How can a nanobody grip a surface that mixes opposite charges with oily patches? The target, an SRPBCC family protein, sets acidic and basic side chains beside leucine, phenylalanine and tryptophan, across helices, strands and loops. All structures and binding outcomes here are computed predictions, not laboratory measurements.

Target sequence: MQTIEKSIEVDAPVGTVYNQWTQFEEFPLFMEGVERVEQLDDRRLHWVARFGGKRKEWDAEIVEQVPDQRVAWRSISGTPNEGQVRFTPTDRNGTVITLRLNFEPETTMERIAGSLGMVGSRVESDLRHFKDFIQHRQTETGAWRGEIRGGQTSGPGDSGAQ

Starting nanobody: EVQLVESGGGLVQAGGSLRLSCAASGFTFSSSDMYWYRQAPGKQRVVVASINNNGSAYYSNSVKGRFTISRDNAKNTVYLQMNSLKPEDTAVYYCARKIPRYGPYLRHWGQGTQVTVSS

This is the structural model for those sequences.
Amino acid sequence: MQTIEKSIEVDAPVGTVYNQWTQFEEFPLFMEGVERVEQLDDRRLHWVARFGGKRKEWDAEIVEQVPDQRVAWRSISGTPNEGQVRFTPTDRNGTVITLRLNFEPETTMERIAGSLGMVGSRVESDLRHFKDFIQHRQTETGAWRGEIRGGQTSGPGDSGAQ
Amino acid sequence: EVQLVESGGGLVQAGGSLRLSCAASGFTFSSSDMYWYRQAPGKQRVVVASINNNGSAYYSNSVKGRFTISRDNAKNTVYLQMNSLKPEDTAVYYCARKIPRYGPYLRHWGQGTQVTVSS
């Protein structure tokens, strides 16, 4: 698998940034390559996205999710991929988002080099659009505050309890 | 009781336009984010546009540049202006309000309005 890791600084508190990231079904509204995300349950998602004009479709399972810290996932069917997003507070009440993706691109040497550049640029663009979305809003559209460890969910609302 | 009532759907030829409306009641409309989803035959609902309470609008890539979401807080109504329609836009269109505390799959939905685009 090939690895891309990109970071961006967002002028919003870590809680706000993390909460917005958990709203996966809204990604098509600002991430240009994401056509559809369907949340099947607390841990499983169906993704439809384009990379270099190629439509990819997969189911993903969230394997780790820790409020305000990280979300990690892997594909369980369809196109093989996995990834992690981490959230790090800054001194100015902002957040650094670090997104790492592991994926299977084309196998030729020329296509391997081209796909790394294309996916890297696409990830940078997606992060910038997410940044613009949440900074213009000032508040998240929703939140899921449950914890997932070893593929096991514990109840939502630990820190934002009813 | 939250109610969302969509209207304005119909049959239109490719390249044509339609304007959808969604009349809302039972909540504070002016402080709520509003969404349009669509569901094509045999497919799941997918978000196509949103508008936040301050009027900022967002679009999926499949409709960007062709669709415009707007709101009229005095009439508690959200609109979707759909231009340059394609057969792929054929779907039931749903107006939605998100319930913020419970995550992305908890929404109040309208009944939907059918849009059919013939080639």

Residues are numbered sequentially along each chain, without an antibody numbering scheme. Every edit is made in the binder, and each trial is compared with the parent sequence, meaning the best design so far. CDR1, CDR2 and CDR3 are the binder's variable loops.

## Trial 1: Y58S and K98P

Q: Would the Y58S, K98P variant be a stronger or a weaker candidate for binding the target?

A: Far weaker, the prediction suggests. In CDR2, Y58 rests against target L29 and F133. In CDR3, K98 forms a salt bridge with target E26 and hydrogen bonds with target Q23 and T141. The variant has no reliable placement, and this trial cannot divide the blame.

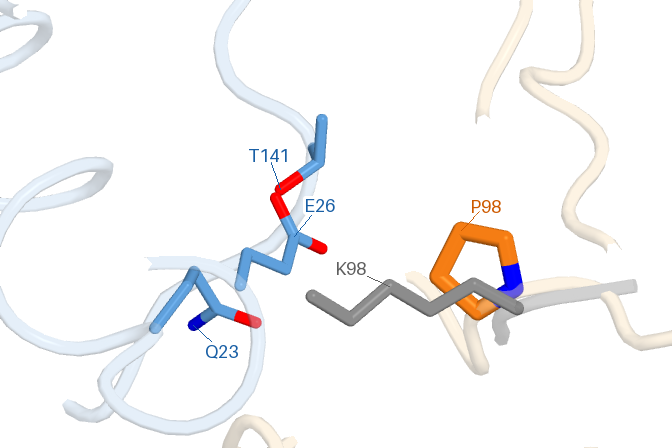
K98P near target Q23, E26 and T141, with the old side chain gray, the new one orange and target residues blue. These views use one predicted model apiece and draw its polar contacts as dashes; the discussion ignores those that don't recur across predictions.

## Trial 2: N52R

Q: How should N52R rank against the parent sequence in binding the target?

A: Far below it, as modelled. N52 in CDR2 only grazes target R137, and the variant finds no convincing pose. A long, positive side chain probably crowds or repels that target arginine.

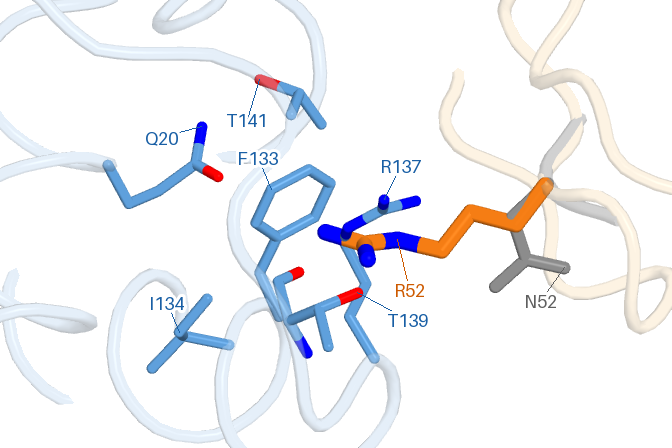
N52R laid onto the parent's pose, near target F133, R137 and T141.

## Trial 3: K98P

Q: Is K98P alone predicted to improve on the parent sequence?

A: No, it is a step backward, with an uncertain pose. Proline has no amino group to offer target E26, Q23 and T141, and it constrains the backbone. The loss is smaller than in trial 1, suggesting that Y58S adds harm in that pairing.

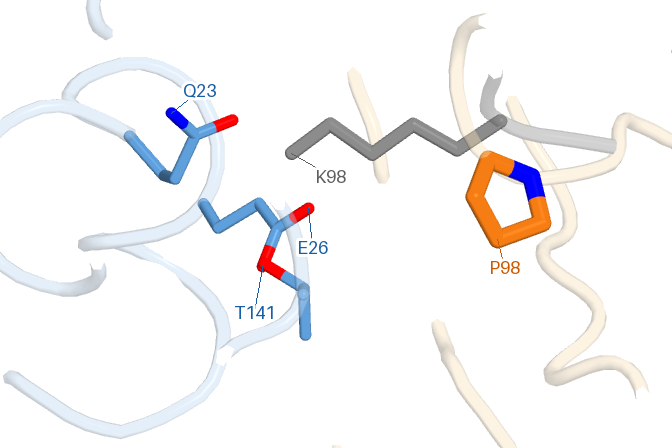
K98P laid onto the parent's pose, beside target Q23, E26 and T141.

## Trial 4: K98R

Q: Does K98R reduce the binder's predicted affinity?

A: Yes, it does, and the binder's placement becomes doubtful. Arginine keeps the positive charge, but its broad, flat tip may not fit where lysine's compact one meets target Q23, E26 and T141.

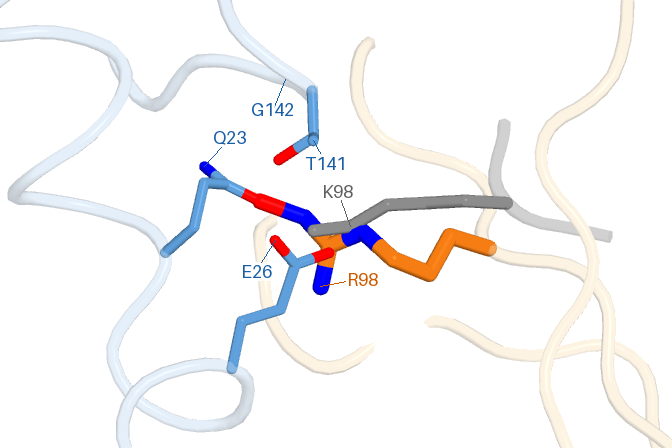
K98R with target Q23, E26, T141 and G142.

## Trial 5: D33N and Y58K

Q: Would D33N with Y58K make a stronger or a weaker candidate?

A: A much weaker one is predicted, with no dependable pose. D33N removes the CDR1 charge that pairs with target R137, while Y58K puts a charge where a ring meets the oily target L29 and F133. Either could be costly.

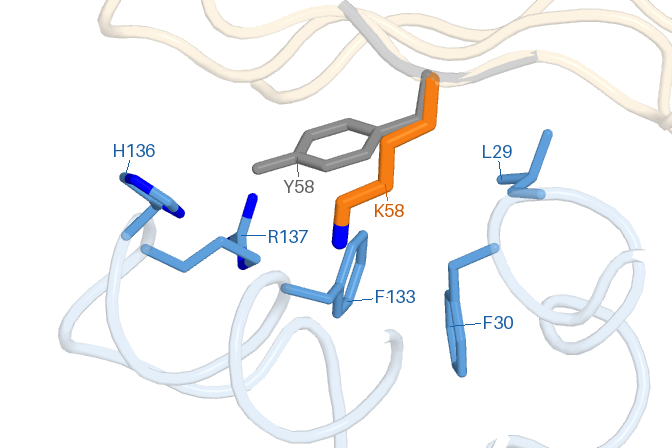
Y58K laid onto the parent's pose, near target L29, F133, H136 and R137.

## Trial 6: D33N and N52A

Q: Where should D33N with N52A rank against the parent sequence?

A: Below it, by prediction. Both positions face target R137, D33 through a salt bridge and N52 only faintly. The variant cannot be placed with confidence. The lost charge is the likelier cause, though this trial isolates neither edit.

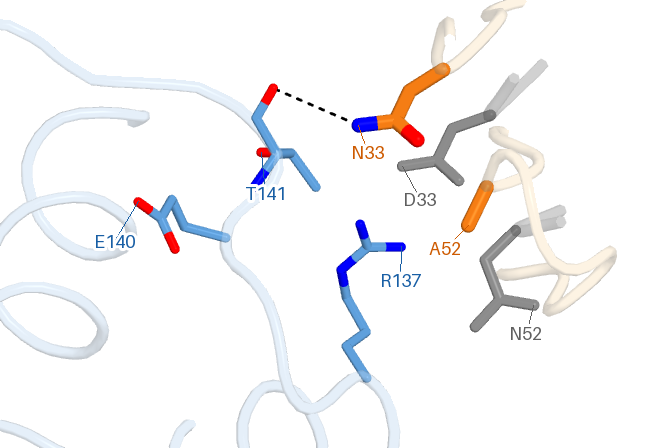
D33N and N52A with target R137, E140 and T141.

## Trial 7: D33R and P104D

Q: Is D33R with P104D expected to be an improvement?

A: No, it is a large step backward, and no clear pose emerges. D33R sets a like charge opposite target R137. P104D trades a rigid CDR3 residue lying against target Q23 for an acid near target E25. Repulsion is plausible at both places.

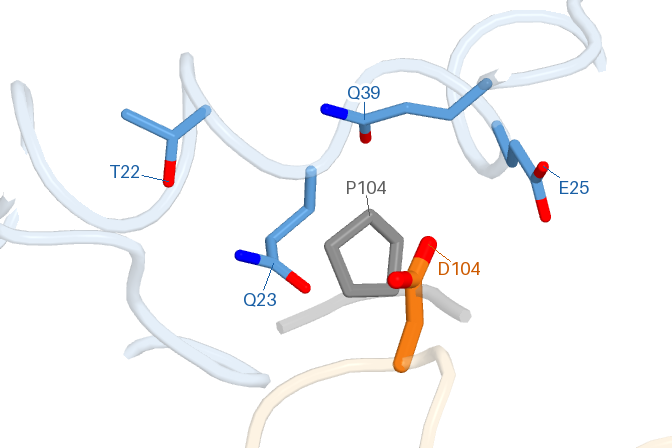
P104D laid onto the parent's pose, near target T22, Q23, E25 and Q39.

## Trial 8: Y35R

Q: Does Y35R reduce the computed affinity?

A: Yes, sharply. Y35 in CDR1 both lies against target E26 and hydrogen bonds to it. Arginine might seem a natural partner for glutamate, yet the variant has no trustworthy pose. The ring's shape and its hydroxyl probably matter more than an opposite charge.

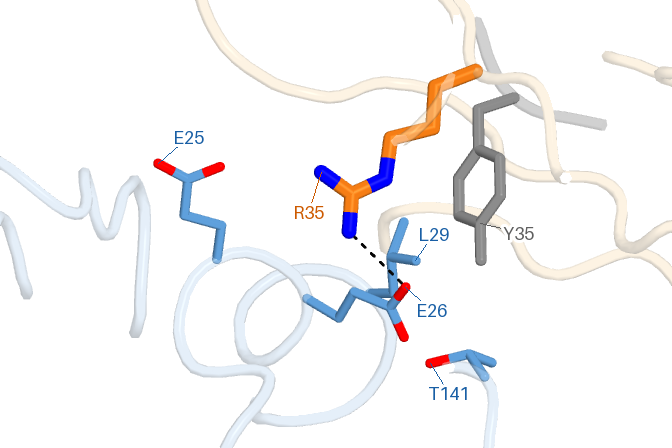
Y35R with target E25, E26, L29 and T141.

## Trial 9: N52A

Q: Would N52A alone make a stronger or a weaker candidate?

A: Stronger, the prediction suggests, and N52A joins the parent sequence. Alanine brushes target R137 just as asparagine does, so the contacts do not explain the gain. A smaller residue may simply leave that arginine room. The result also points toward D33N as the liability in trial 6.

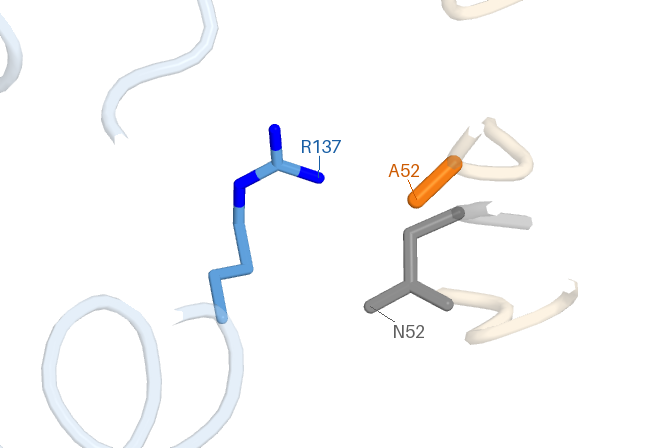
N52A beside target R137.

## Trial 10: K98S

Q: How should K98S rank against the new parent sequence?

A: Below it, as computed. Serine, short and neutral, keeps none of lysine's bonds to target Q23, E26 and T141. The binder shifts: its Y102 now meets target G157, but its Y105 leaves target D41 and its R107 loses a salt bridge to target E25.

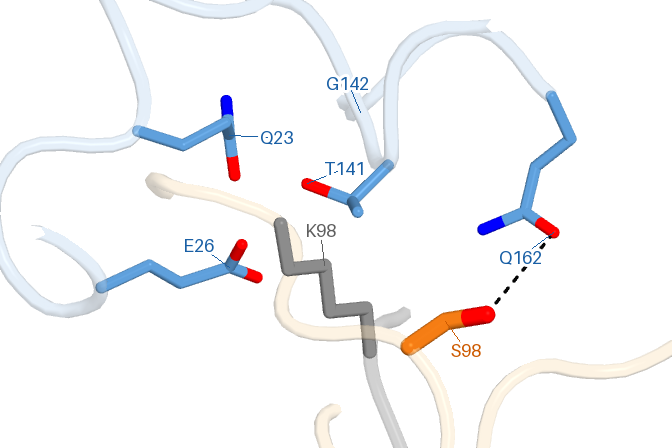
K98S with target Q23, E26, T141 and G142.

## Trial 11: R101G and P104H

Q: Is R101G with P104H predicted to be an improvement?

A: Yes, and both CDR3 edits carry forward. Like proline, H104 sits against target Q39 and W144, but its polar ring adds a hydrogen bond to that glutamine. Binder Y105 also gains contact with target D42. Position 101 only skims the target's tail before and after. The new bond is a plausible cause, but neither edit is tested alone.

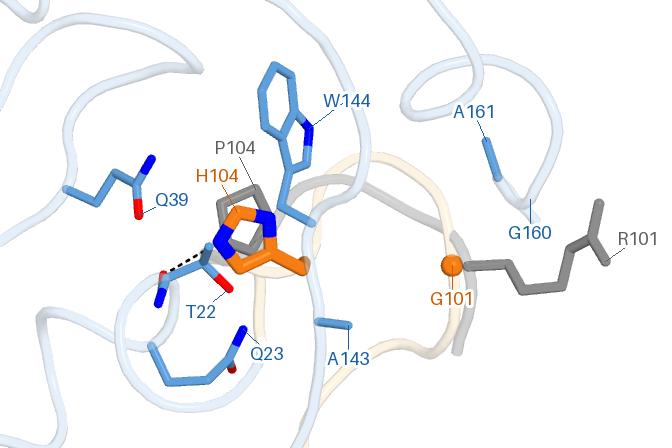
P104H and R101G with target Q39, W144, G160 and A161.

## Trial 12: G103P

Q: Does G103P reduce the expected affinity?

A: No, it raises it, and the edit is kept. Neither residue holds a lasting contact with the target. However, neighbouring binder Y102 now settles against target D42 and W144, while binder Y105 gives up its packing with that aspartate. Proline may stiffen CDR3 in a useful shape.

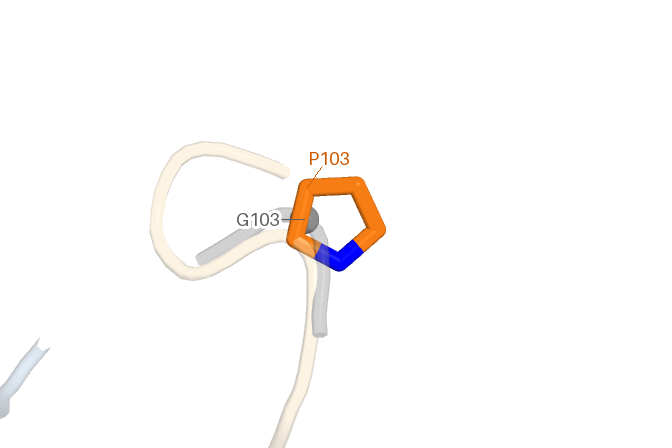
G103P, with no target residue close enough to be drawn.

## Trial 13: Y35K

Q: Would Y35K be a stronger or a weaker candidate?

A: Far weaker, as modelled, with no settled placement. The edit removes the ring and hydroxyl that engage target E26. As with arginine, a flexible positive chain appears to be a poor substitute.

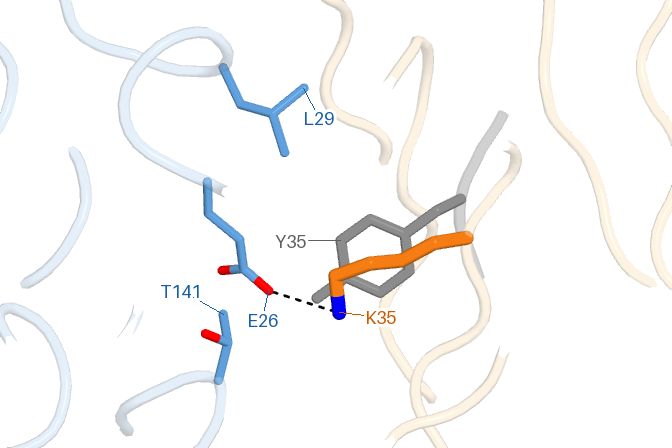
Y35K with target E26, L29 and T141.

## Trial 14: S50D

Q: Where should S50D rank against the parent sequence?

A: Far below it in predicted binding. S50 in CDR2 scarcely reaches target L29, whereas aspartate presses against it and forms a salt bridge with target R137. Stripping water from a charge beside leucine may cost more than the bridge repays.

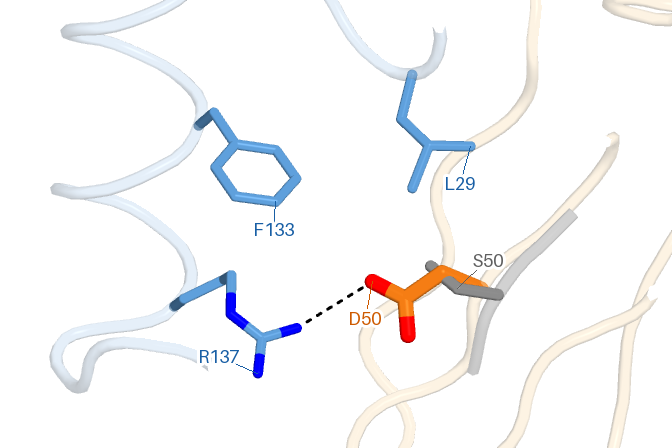
S50D with target L29, F133 and R137.

## Trial 15: Y102G and Y105F

Q: Is Y102G with Y105F predicted to improve on the parent sequence?

A: No, it is a step backward. Y102 hydrogen bonds to target D42 and lies against target D42, W144 and G160, whereas glycine merely brushes target D158. F105 preserves tyrosine's contacts with target Q39 and D41. This suggests, without proving, that the loss comes from position 102.

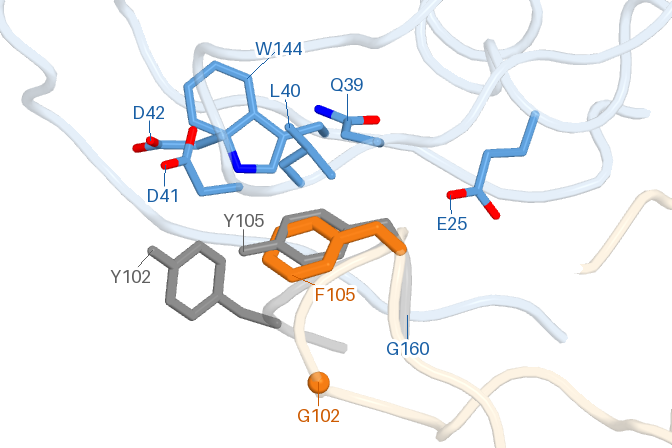
Y102G and Y105F with target Q39, D41, D42, W144 and G160.

## Trial 16: N53P and Y58A

Q: Does N53P with Y58A reduce the modelled affinity?

A: No, it raises it, and both edits enter the parent sequence. Y58, by now resting on target F133 and R137, gives way to an alanine that keeps only the phenylalanine contact. N53 has no stable partner, while P53 lightly touches target R137. Binder A52 and S56 now close against that arginine too. Together, the edits may let CDR2 sit more snugly.

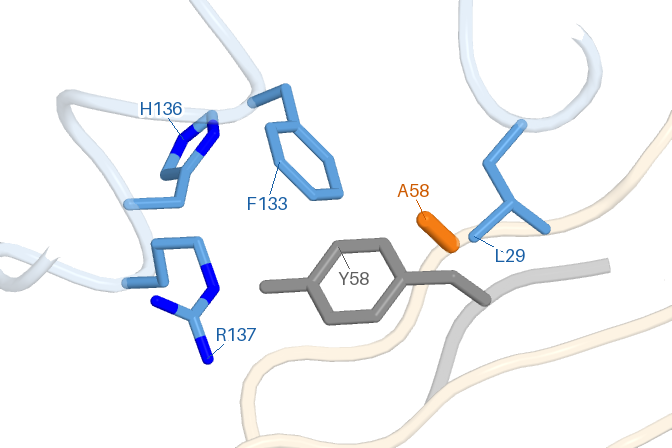
Y58A with target L29, F133, H136 and R137.

## Trial 17: K98T and H104A

Q: Would K98T with H104A make a stronger or a weaker candidate?

A: A far weaker one is predicted. Threonine loses the salt bridge to target E26 and only grazes target Q23 and T141. Alanine loses histidine's hydrogen bonds to target Q23 and Q39 and its contact with target W144. Binder S56 also leaves target R137. Binder P103 gains packing with target W144, and Y105 a hydrogen bond to target D42, but these apparently cannot compensate.

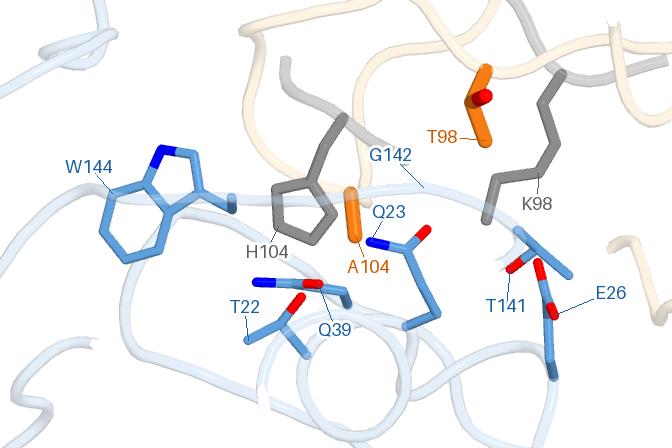
H104A and K98T with target Q23, E26, Q39, T141 and W144.

## Trial 18: D33W and Y102F

Q: How should D33W with Y102F rank against the parent sequence?

A: Far below it, by prediction. W33 lies against target R137 and T141 but cannot form a salt bridge. F102 keeps target W144 but loses target G157 and D42, having no hydroxyl to bond with the acid. Binder A52 parts from target R137, and binder K98 loses its bonds to target E26 and T141. Tryptophan's bulk may disturb these neighbours, though the edits are not separated.

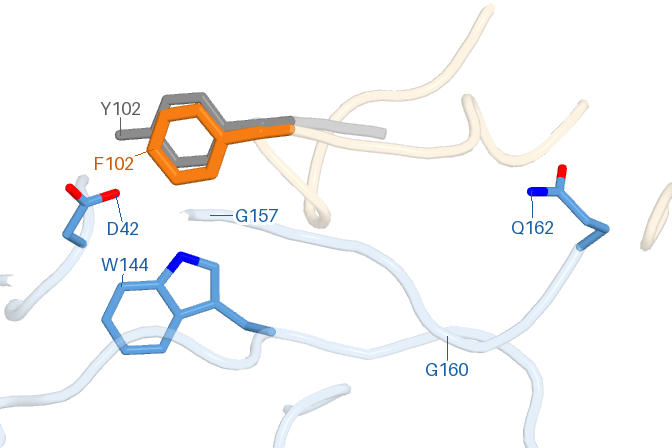
Y102F with target D42, W144, G157 and G160.

## The best design

The best design in this series comes from trial 16 and carries N52A, N53P, Y58A, R101G, G103P and P104H. It ranks far above the start in predicted binding, and its interface is modelled with confidence.

Final sequence: EVQLVESGGGLVQAGGSLRLSCAASGFTFSSSDMYWYRQAPGKQRVVVASIAPNGSAAYSNSVKGRFTISRDNAKNTVYLQMNSLKPEDTAVYYCARKIPGYPHYLRHWGQGTQVTVSS

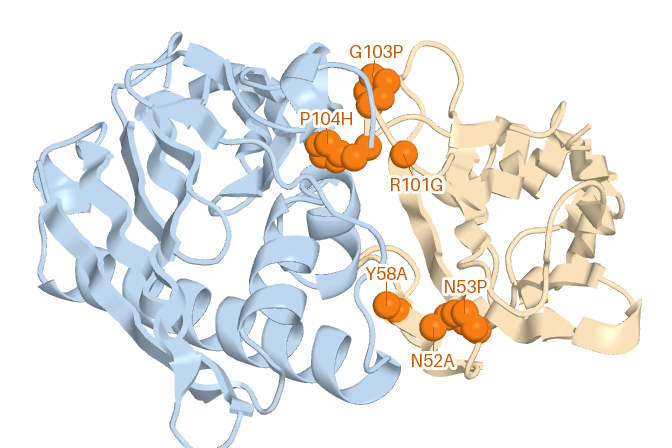
The final complex, with the target pale blue, the binder pale orange and side chains that differ from the start as orange spheres.

## What this target wants

The predictions favor a closely fitted polar core: aspartate at binder position 33 for target R137, tyrosine at 35 for target E26, and lysine at 98 for target Q23, E26 and T141. In CDR3, they favor tyrosine at 102 for target D42 and W144, proline at 103, and histidine at 104 for target Q23, Q39 and W144. In CDR2, they favor alanine at 52 beside target R137, and proline at 53 together with alanine at 58. The evidence for binder positions 33, 53, 58, 102 and 104 comes only from paired edits.

Around this core, binder V47 covers target P28 and L29, Y105 meets target Q39 and D41, and R107 pairs with target E25 and E26, though no trial isolates their contributions.

The predictions disfavor positive side chains at binder positions 35 and 52, aspartate at 50, losing the acid at 33, and every tested replacement of K98, even arginine. On this surface, an opposite charge seems useful only when its shape and surroundings also fit.